# Side-chain swaps in a minibinder against a tetratricopeptide repeat protein

The starting design is a 67-residue minibinder that lays two helices against a mostly helical surface of a tetratricopeptide repeat protein from Acaryochloridaceae. All structures here are computed models, and all outcomes are predictions drawn from them, not measurements.

Target: MTEKAILDLLYQQGLELTQAGHYQEALERFRQLTSLNQDDSSGWNGQGTTLAALGNLEEALTAFDHVIRLSPTDRCAWNNRGCVLRGLKRYQEAIQSFDRAIELSPGYEAALENRQDVVDQMK

Starting design: MKFTEEDAREMFRFAQRFRQESEEMIEKLREESEDDEDVEELAKALEEAADKLSSFILRMFIALKAQ

The predicted pose of the binder on its target:
């Protein structure tokens, strides 16, 4: 079994465990994935989503920052960072993250809507 | 309007299936047509739809745990 195949299996297991509501087990799979390849952005993205489902938003933020470190032009990673920051009530930082996603993709509807939601919540 | 955790997981399952099936369909179309502009336009549209679903689901998970 190749390294690529092992990483893909761990990723798929993490997704299936998340779907089943087994968030801590899913997190362990994604962490195992990134321990084998720290440059696998899918593994870090899986950690971020799973940590958010666990309510561990500071750790989710760290995971999405790893995705951005690996892929700084990934509009989805910037949007995800913004969503986590909004959940942490760090609204100005959330807006900055959504602005980066919009700069990377001006028609990115998710980031535009999320940004507006934060602006509305600050009123 | 509140979503339940079960709603979030069902949407997560749907989004994963959607992305997987979309990627498989595009891969087959690319095997039939090298550098087809219509195939690439469809691929982009499907990816954008999947990204929007994923963004919404992350917000659902966060909202369910926010206090």
């Amino acid at each position: 079994m190749t390294e690529k195949a092992i990483l893909d299996l761990l990723y798929q297991q993490g997704l299936e465990l998340t779907q089943a509501g087994h968030y801590q087990e899913a997190l362990e799979r994604f962490r195992q994935l990134t321990s084998l390849n720290q440059d696998d952005s899918s593994g870090w993205n899986g950690q971020g989503t799973t940590l958010a489902a666990l309510g561990n938003l500071e750790e989710a933020l760290t995971a999405f920052d790893h995705v951005i470190r690996l892929s700084p032009t990934d509009r989805c990673a910037w949007n995800n960072r913004g969503c986590v920051l909004r959940g942490l009530k760090r609204y100005q930082e959330a807006i900055q993250s959504f602005d980066r996603a919009i700069e990377l993709s001006p028609g990115y509807e998710a980031a535009l809507e999320n940004r507006q939601d934060v602006v509305d919540q600050m009123k | 309007m509140k979503f339940t955790e079960e709603d979030a997981r069902e949407m997560f399952r749907f989004a994963q299936r959607f992305r997987q099936e979309s990627e498989e369909m595009i891969e087959k179309l690319r095997e039939e047509s090298e550098d087809d502009e219509d195939v690439e336009e469809l691929a982009k549209a499907l990816e954008e739809a999947a990204d929007k679903l994923s963004s919404f689901i992350l917000r659902m998970f966060i909202a369910l745990k926010a206090q």

The binder's helix 1 covers target Leu15, Thr18, Gln19 and Tyr23. Helix 2 runs from a polar region around target Arg75, Glu113 and Asn114 to a nonpolar patch including Ala53, Leu57 and Val84. Each design modifies the running best, initially the starting design, and swaps always refer to binder positions.

Design 1. E47I+R59K alters helix 2, where Glu47 has no steady target contact and Arg59 touches target Cys83, hydrogen-bonds to Asn114 and forms a salt bridge with Asp117. Predicted affinity increases, making this the running best. Lys59 gives up the salt bridge but keeps the other contacts and also rests against target Asn114, while Ile47 stays off the interface. The contacts do not clearly explain the gain.

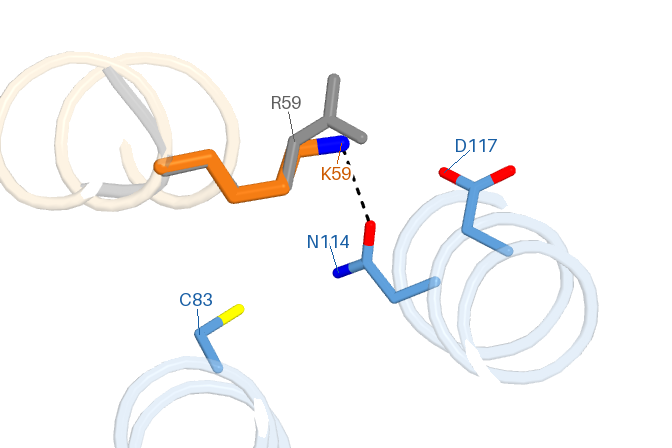
R59K beside target Cys83, Asn114 and Asp117, with the old side chain gray, the new one orange and target residues blue. These views use one predicted model apiece and draw its polar contacts as dashes; only those that persist from model to model count as bonds in the text.

Design 2. L58W+K59F+F61T replaces Leu58, which touches target Phe64, Asn80 and Cys83; Lys59, on target Cys83 and Asn114; and Phe61, on target Thr49 and Ala53. The predicted effect is strongly negative. The binder cannot be placed reliably, perhaps because two positions gain bulk while a third loses its ring.

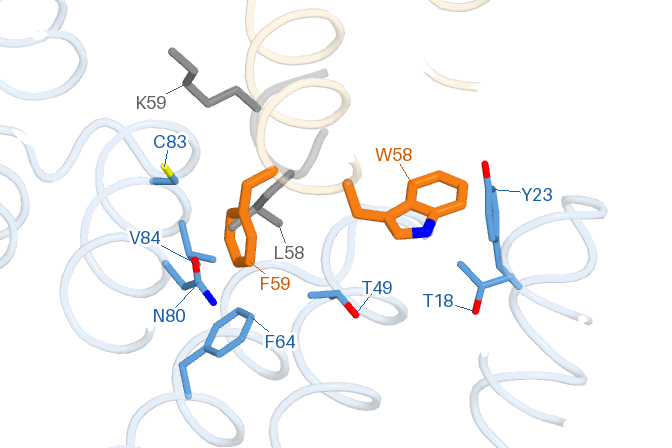
L58W+K59F near target Phe64, Asn80 and Cys83.

Design 3. R9Q+D51A changes Arg9, which lies across target Gln19, Ala20, Gly21 and Tyr23, and Asp51, which pairs with target Arg75 and touches Cys76. The design underperforms badly in silico. Its placement is uncertain, but alanine cannot form a salt bridge, and glutamine may lack arginine's reach.

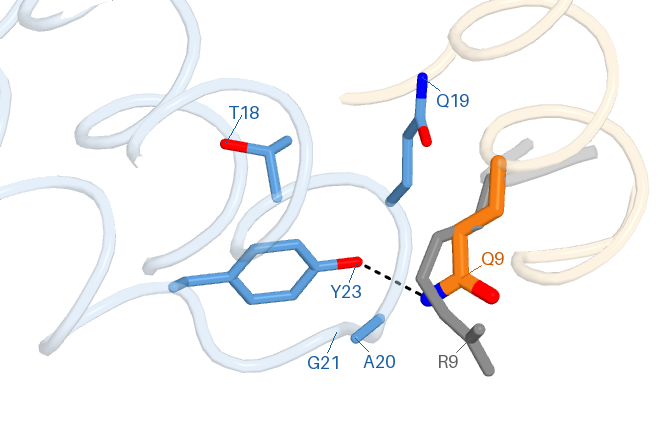
R9Q with target Gln19, Gly21 and Tyr23.

Design 4. In A49I+S55D+A66Q, only Ser55 starts with steady contacts, hydrogen bonds to target Asn79 and Asn114. The swaps are predicted to stabilize the complex, and all are carried forward. Asp55 keeps both bonds and adds contact with target Ala110, Gln66 hydrogen-bonds to the backbone of target Gly87, and Ile49 finds no partner. A carboxylate may accept bonds from the asparagine amides better than a hydroxyl does, though Gln66 could matter as much.

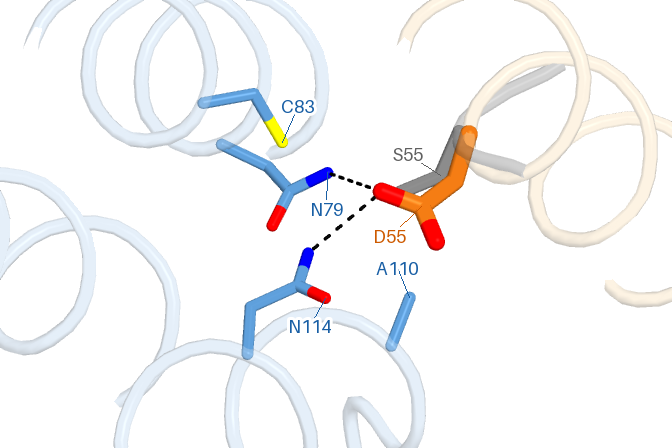
S55D among target Asn79, Ala110 and Asn114.

Design 5. E5K+D55N exchanges two acids: Glu5, hydrogen-bonded to target Tyr23, and Asp55, bonded to target Asn79 and Asn114. Predicted affinity decreases. Asn55 retains the aspartate's contacts, but Lys5 leaves the tyrosine, Arg9 loses that ring and its bond to the target Gln19 backbone, and Lys52 loses its salt bridge to target Glu113. A looser helix 1 or the missing charge at 55 may be responsible.

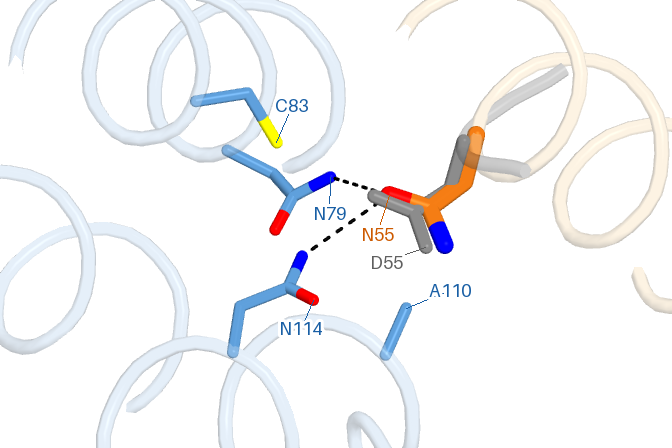
D55N among target Asn79, Ala110 and Asn114.

Design 6. K52N+K59W+K65F replaces Lys52, paired with target Glu113; Lys59, bonded to target Asn114; and Lys65, lying along target Ala53, Leu54 and Gly55. By the model, this design is far less likely to bind. No dependable binding geometry emerges; rigid rings may fit poorly where flexible lysines lay.

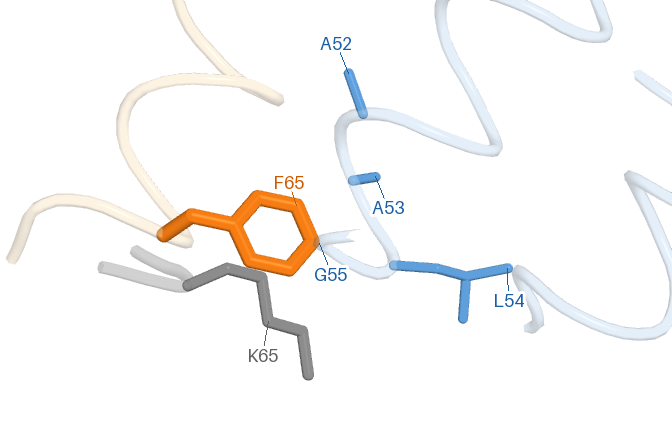
K65F beside target Ala53, Leu54 and Gly55.

Design 7. K65E+Q66I changes Lys65, on target Ala53 through Gly55, and Gln66, bonded to the target Gly87 backbone. Predicted affinity decreases sharply. Glu65 touches the same residues, whereas Ile66 only grazes target Leu57 and Gly87. The lost hydrogen bond may contribute, as may placing an acid near the backbone carbonyls at the end of a target helix.

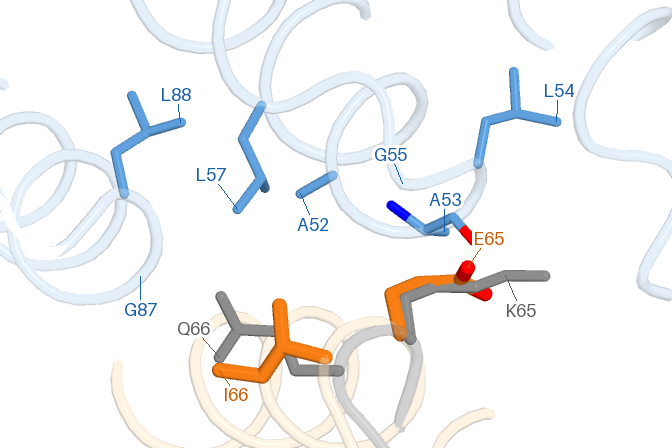
K65E+Q66I with target Ala53, Leu54, Gly55, Leu57 and Gly87.

Design 8. E5N+E48K alters Glu5, the partner of target Tyr23, and Glu48, which just brushes target Arg75. The predicted effect is negative. Neither new residue holds a steady contact, and the binder's Arg9 slips off the tyrosine. As in design 5, this suggests that Glu5 helps seat helix 1, although Lys48 may also be repelled by target Arg75.

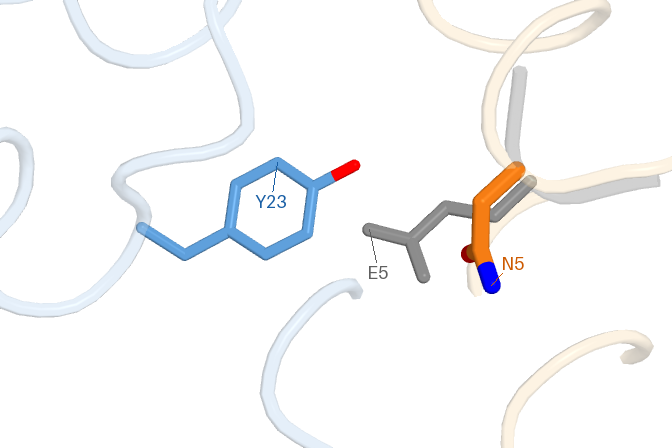
E5N with target Tyr23.

Design 9. D55T+F61V puts β-branched residues in place of Asp55, bonded to target Asn79 and Asn114, and Phe61, which now touches target Tyr23, Thr49 and Ala53. The pair is predicted to destabilize the complex greatly. The model settles on no trustworthy arrangement. Lost charge, reduced nonpolar surface and weaker helix formation are all plausible causes.

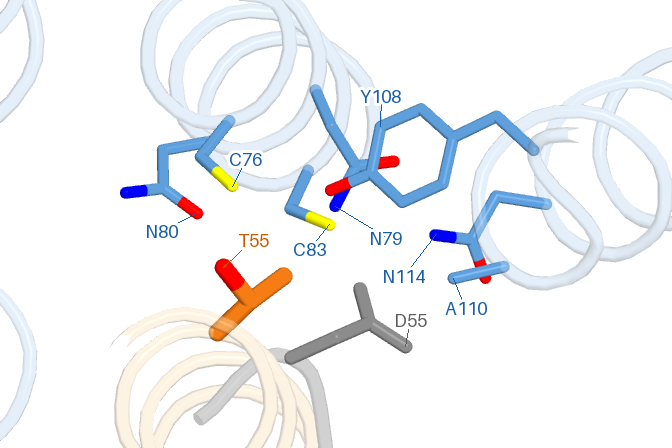
D55T near target Asn79, Ala110 and Asn114.

Design 10. E5W+R9V+F61W replaces Glu5, Arg9 and Phe61, all of which touch target Tyr23. In silico, the design underperforms by a wide margin. Its contacts cannot be assigned with confidence, but two tryptophans may overcrowd the tyrosine, and valine cannot reproduce the arginine's hydrogen bond.

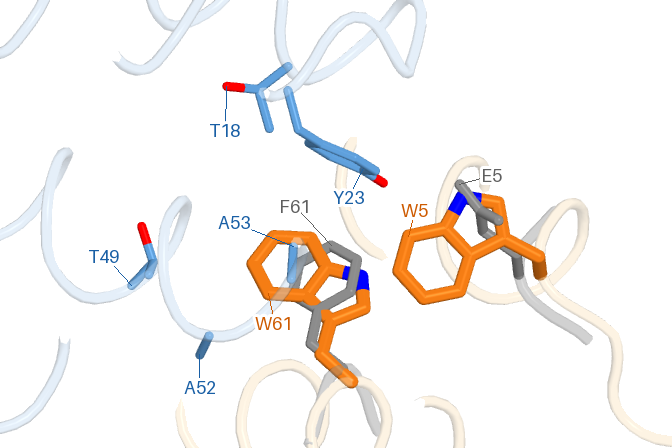
E5W+F61W with target Tyr23, Thr49 and Ala53.

Design 11. E5L+K59Y+K65M changes Glu5 and Lys59, hydrogen-bonded to target Tyr23 and Asn114 respectively, and Lys65, on target Ala53 through Gly55. Predicted affinity decreases steeply. The binder's position is unresolved, so the cause is unclear; added nonpolar surface apparently fails to compensate for the charged groups removed.

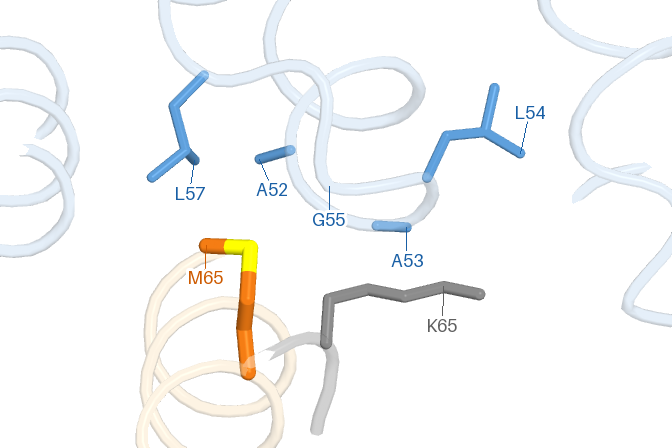
K65M beside target Ala53, Leu54 and Gly55.

Design 12. D55H+F61Y+Q66V alters Asp55 at target Asn79 and Asn114, Phe61 at target Tyr23, Thr49 and Ala53, and Gln66 at target Gly87. The model finds binding much less likely. Tyr61 gains a hydrogen bond to target Tyr23, but His55 trades both asparagines for target Asn80, Val66 touches target Gly87 without bonding, and Asp51 loses its salt bridge to target Arg75. These polar losses probably outweigh anything Tyr61 offers.

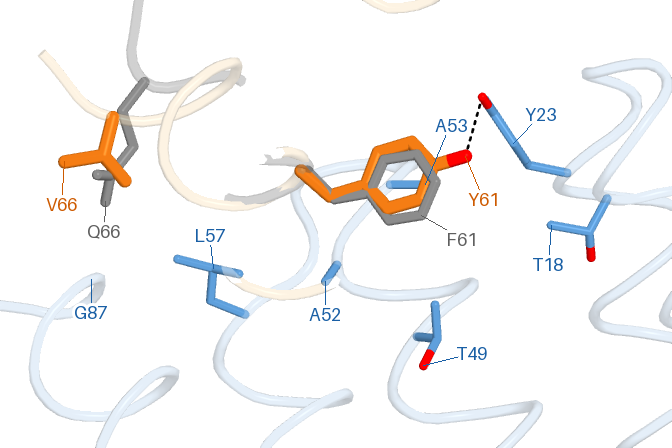
F61Y+Q66V with target Tyr23, Thr49, Ala53 and Gly87.

Design 13. F61H+I62T replaces Phe61, against target Tyr23, Thr49 and Ala53, and Ile62, against target Leu57, Cys83 and Val84. The predicted effect is large and negative. No reliable complex is obtained, plausibly because smaller, more polar side chains suit this largely hydrophobic patch poorly.

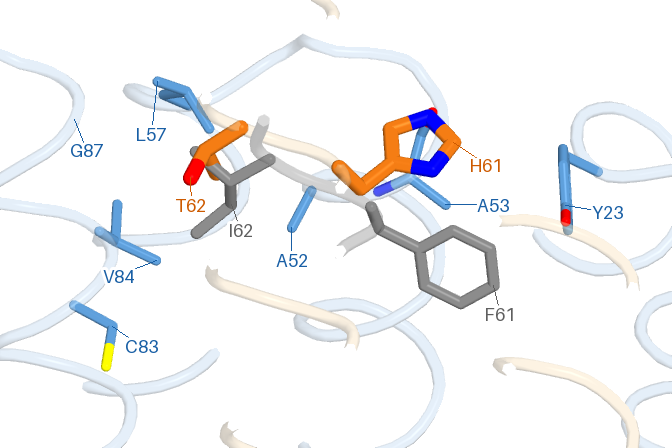
F61H+I62T near target Tyr23, Ala53, Leu57 and Val84.

Design 14. D51E+L58M changes Asp51, which contacts target Arg75 and Cys76, and Leu58, which contacts target Phe64 and Asn80. Predicted affinity is essentially unchanged, and the running best stands. Glu51 preserves the salt bridge and reaches target Tyr108, while Met58 meets target Thr49 and Phe64. Keeping the same chemical character seems to suffice here.

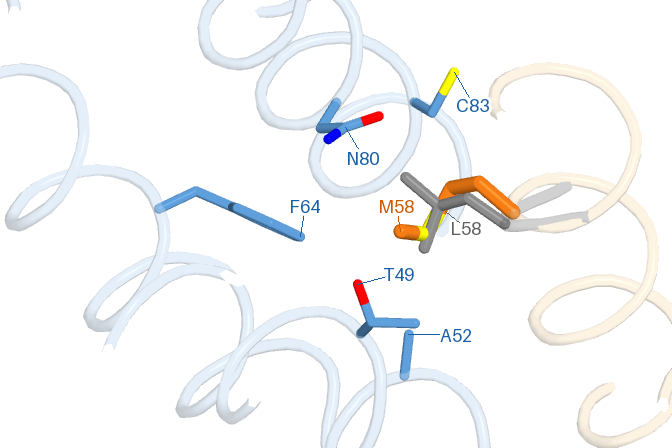
L58M with target Thr49, Phe64 and Asn80.

Design 15. E48D+I57T alters Glu48, in glancing contact with target Arg75, and Ile57, which has no steady target partner. The design outperforms the running best in silico and replaces it. Asp48 joins Asp51 in forming a salt bridge to target Arg75, while Thr57 stays off the interface. The shorter acid probably positions its charge better, although neither swap is tested alone.

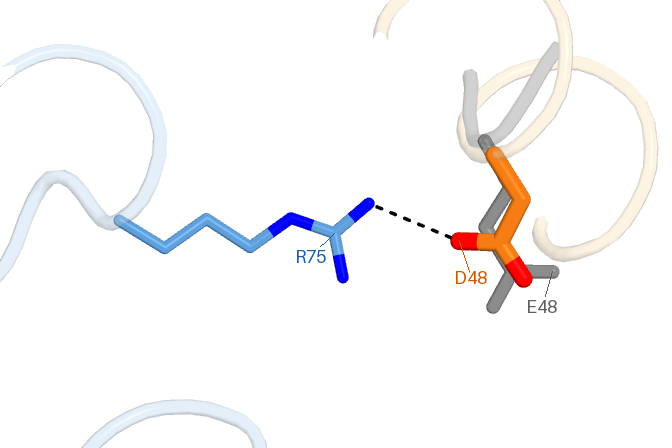
E48D beside target Arg75.

Design 16. R13K+Q16S+K65R changes Arg13 on target Gln19, Gln16 on target Leu15, and Lys65 on target Ala53 through Gly55. The predicted effect is about neutral, and the swaps are not kept. Lys13 holds the same contact, Ser16 hardly reaches the target, and Arg65 hydrogen-bonds to the target Ala53 backbone. Small gains and losses may cancel.

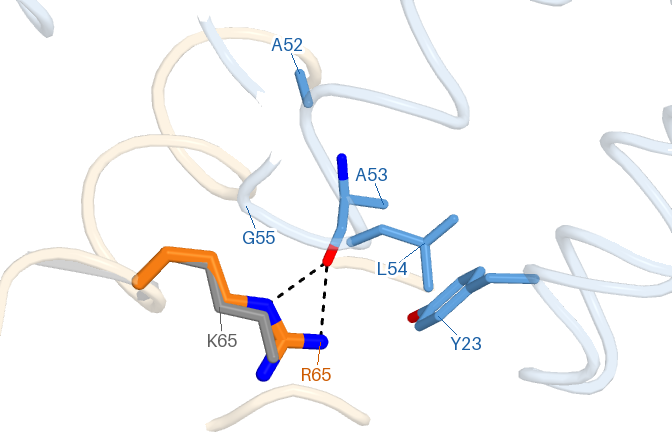
K65R beside target Ala53, Leu54 and Gly55.

Design 17. R13E+K59G+Q66L replaces Arg13, touching target Gln19, along with Lys59 and Gln66, bonded to target Asn114 and Gly87 respectively. The swaps are predicted to destabilize the complex severely. The binding mode is uncertain, but neither glycine nor leucine can make a side-chain hydrogen bond, and glycine may weaken helix 2.

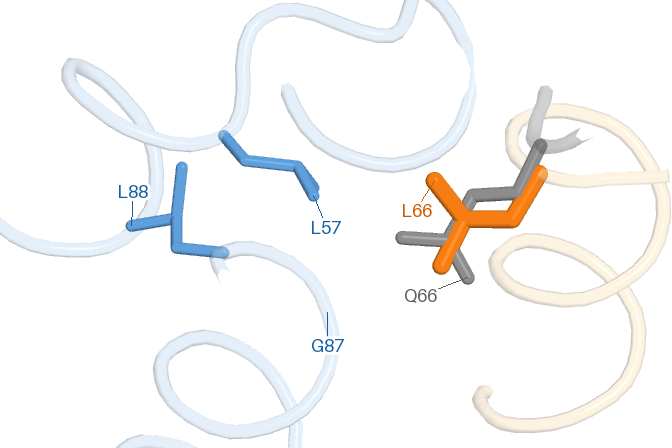
Q66L, laid onto the earlier design's pose, with target Leu57, Gly87 and Leu88.

Design 18. R13H+D55V changes Arg13, on target Gln19, and Asp55, bonded to target Asn79 and Asn114. Predicted affinity decreases greatly. His13 adds a hydrogen bond to target Gln19, but Val55 merely rests against target Asn79, and Lys52 loses its salt bridge to target Glu113. Leaving both asparagines without their partner at 55 is the likeliest cost.

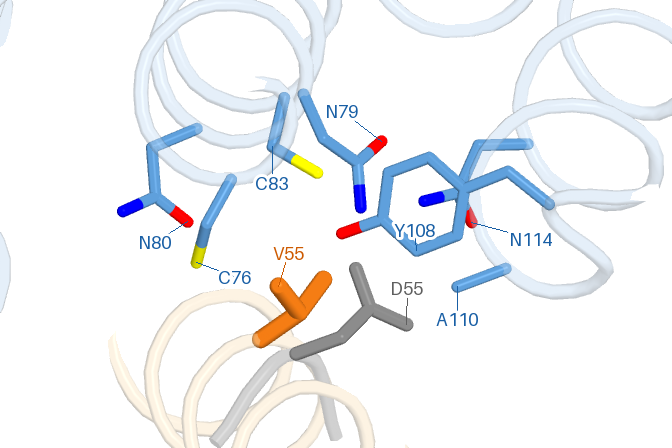
D55V among target Asn79, Ala110 and Asn114.

The best overall is design 15, which carries E47I+E48D+A49I+S55D+I57T+R59K+A66Q. It far outperforms the starting design in silico, and its interface is predicted with confidence.

Final design: MKFTEEDAREMFRFAQRFRQESEEMIEKLREESEDDEDVEELAKALIDIADKLSDFTLKMFIALKQQ

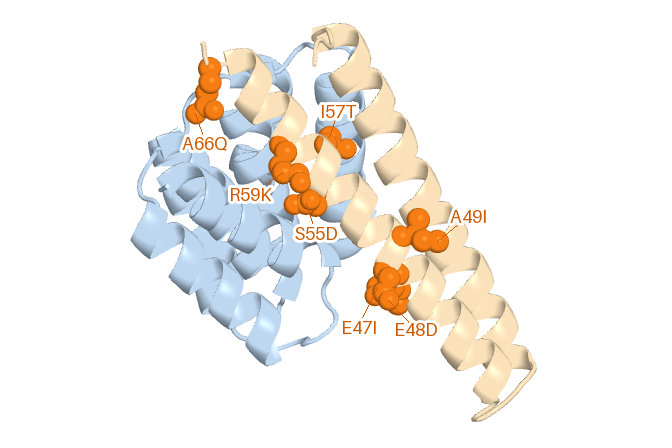
The final complex, with the target pale blue, the binder pale orange and side chains that differ from the start as orange spheres.

The predictions favor a nonpolar center flanked by well-matched polar contacts, with the caveat that every swap is assessed alongside others. The binder's Leu58, Phe61 and Ile62 form that center, and methionine appears tolerable at 58. Acids at 48 and 51 suit target Arg75, Lys52 pairs with target Glu113, and Asp55 bridges target Asn79 and Asn114. Further along, the favored designs have lysine at 59, lysine or arginine at 65, and glutamine at 66 to bond with the target backbone. On helix 1, Glu5 and Arg9 engage target Tyr23 and Gln19, while Phe12, never varied, covers target Leu15 and Thr18. The predictions disfavor combinations that put aromatic rings at 58 or 59, shrink the nonpolar side chains at 61 and 62, remove the acids at 5, 51 or 55, or make position 66 a bulky hydrophobic residue.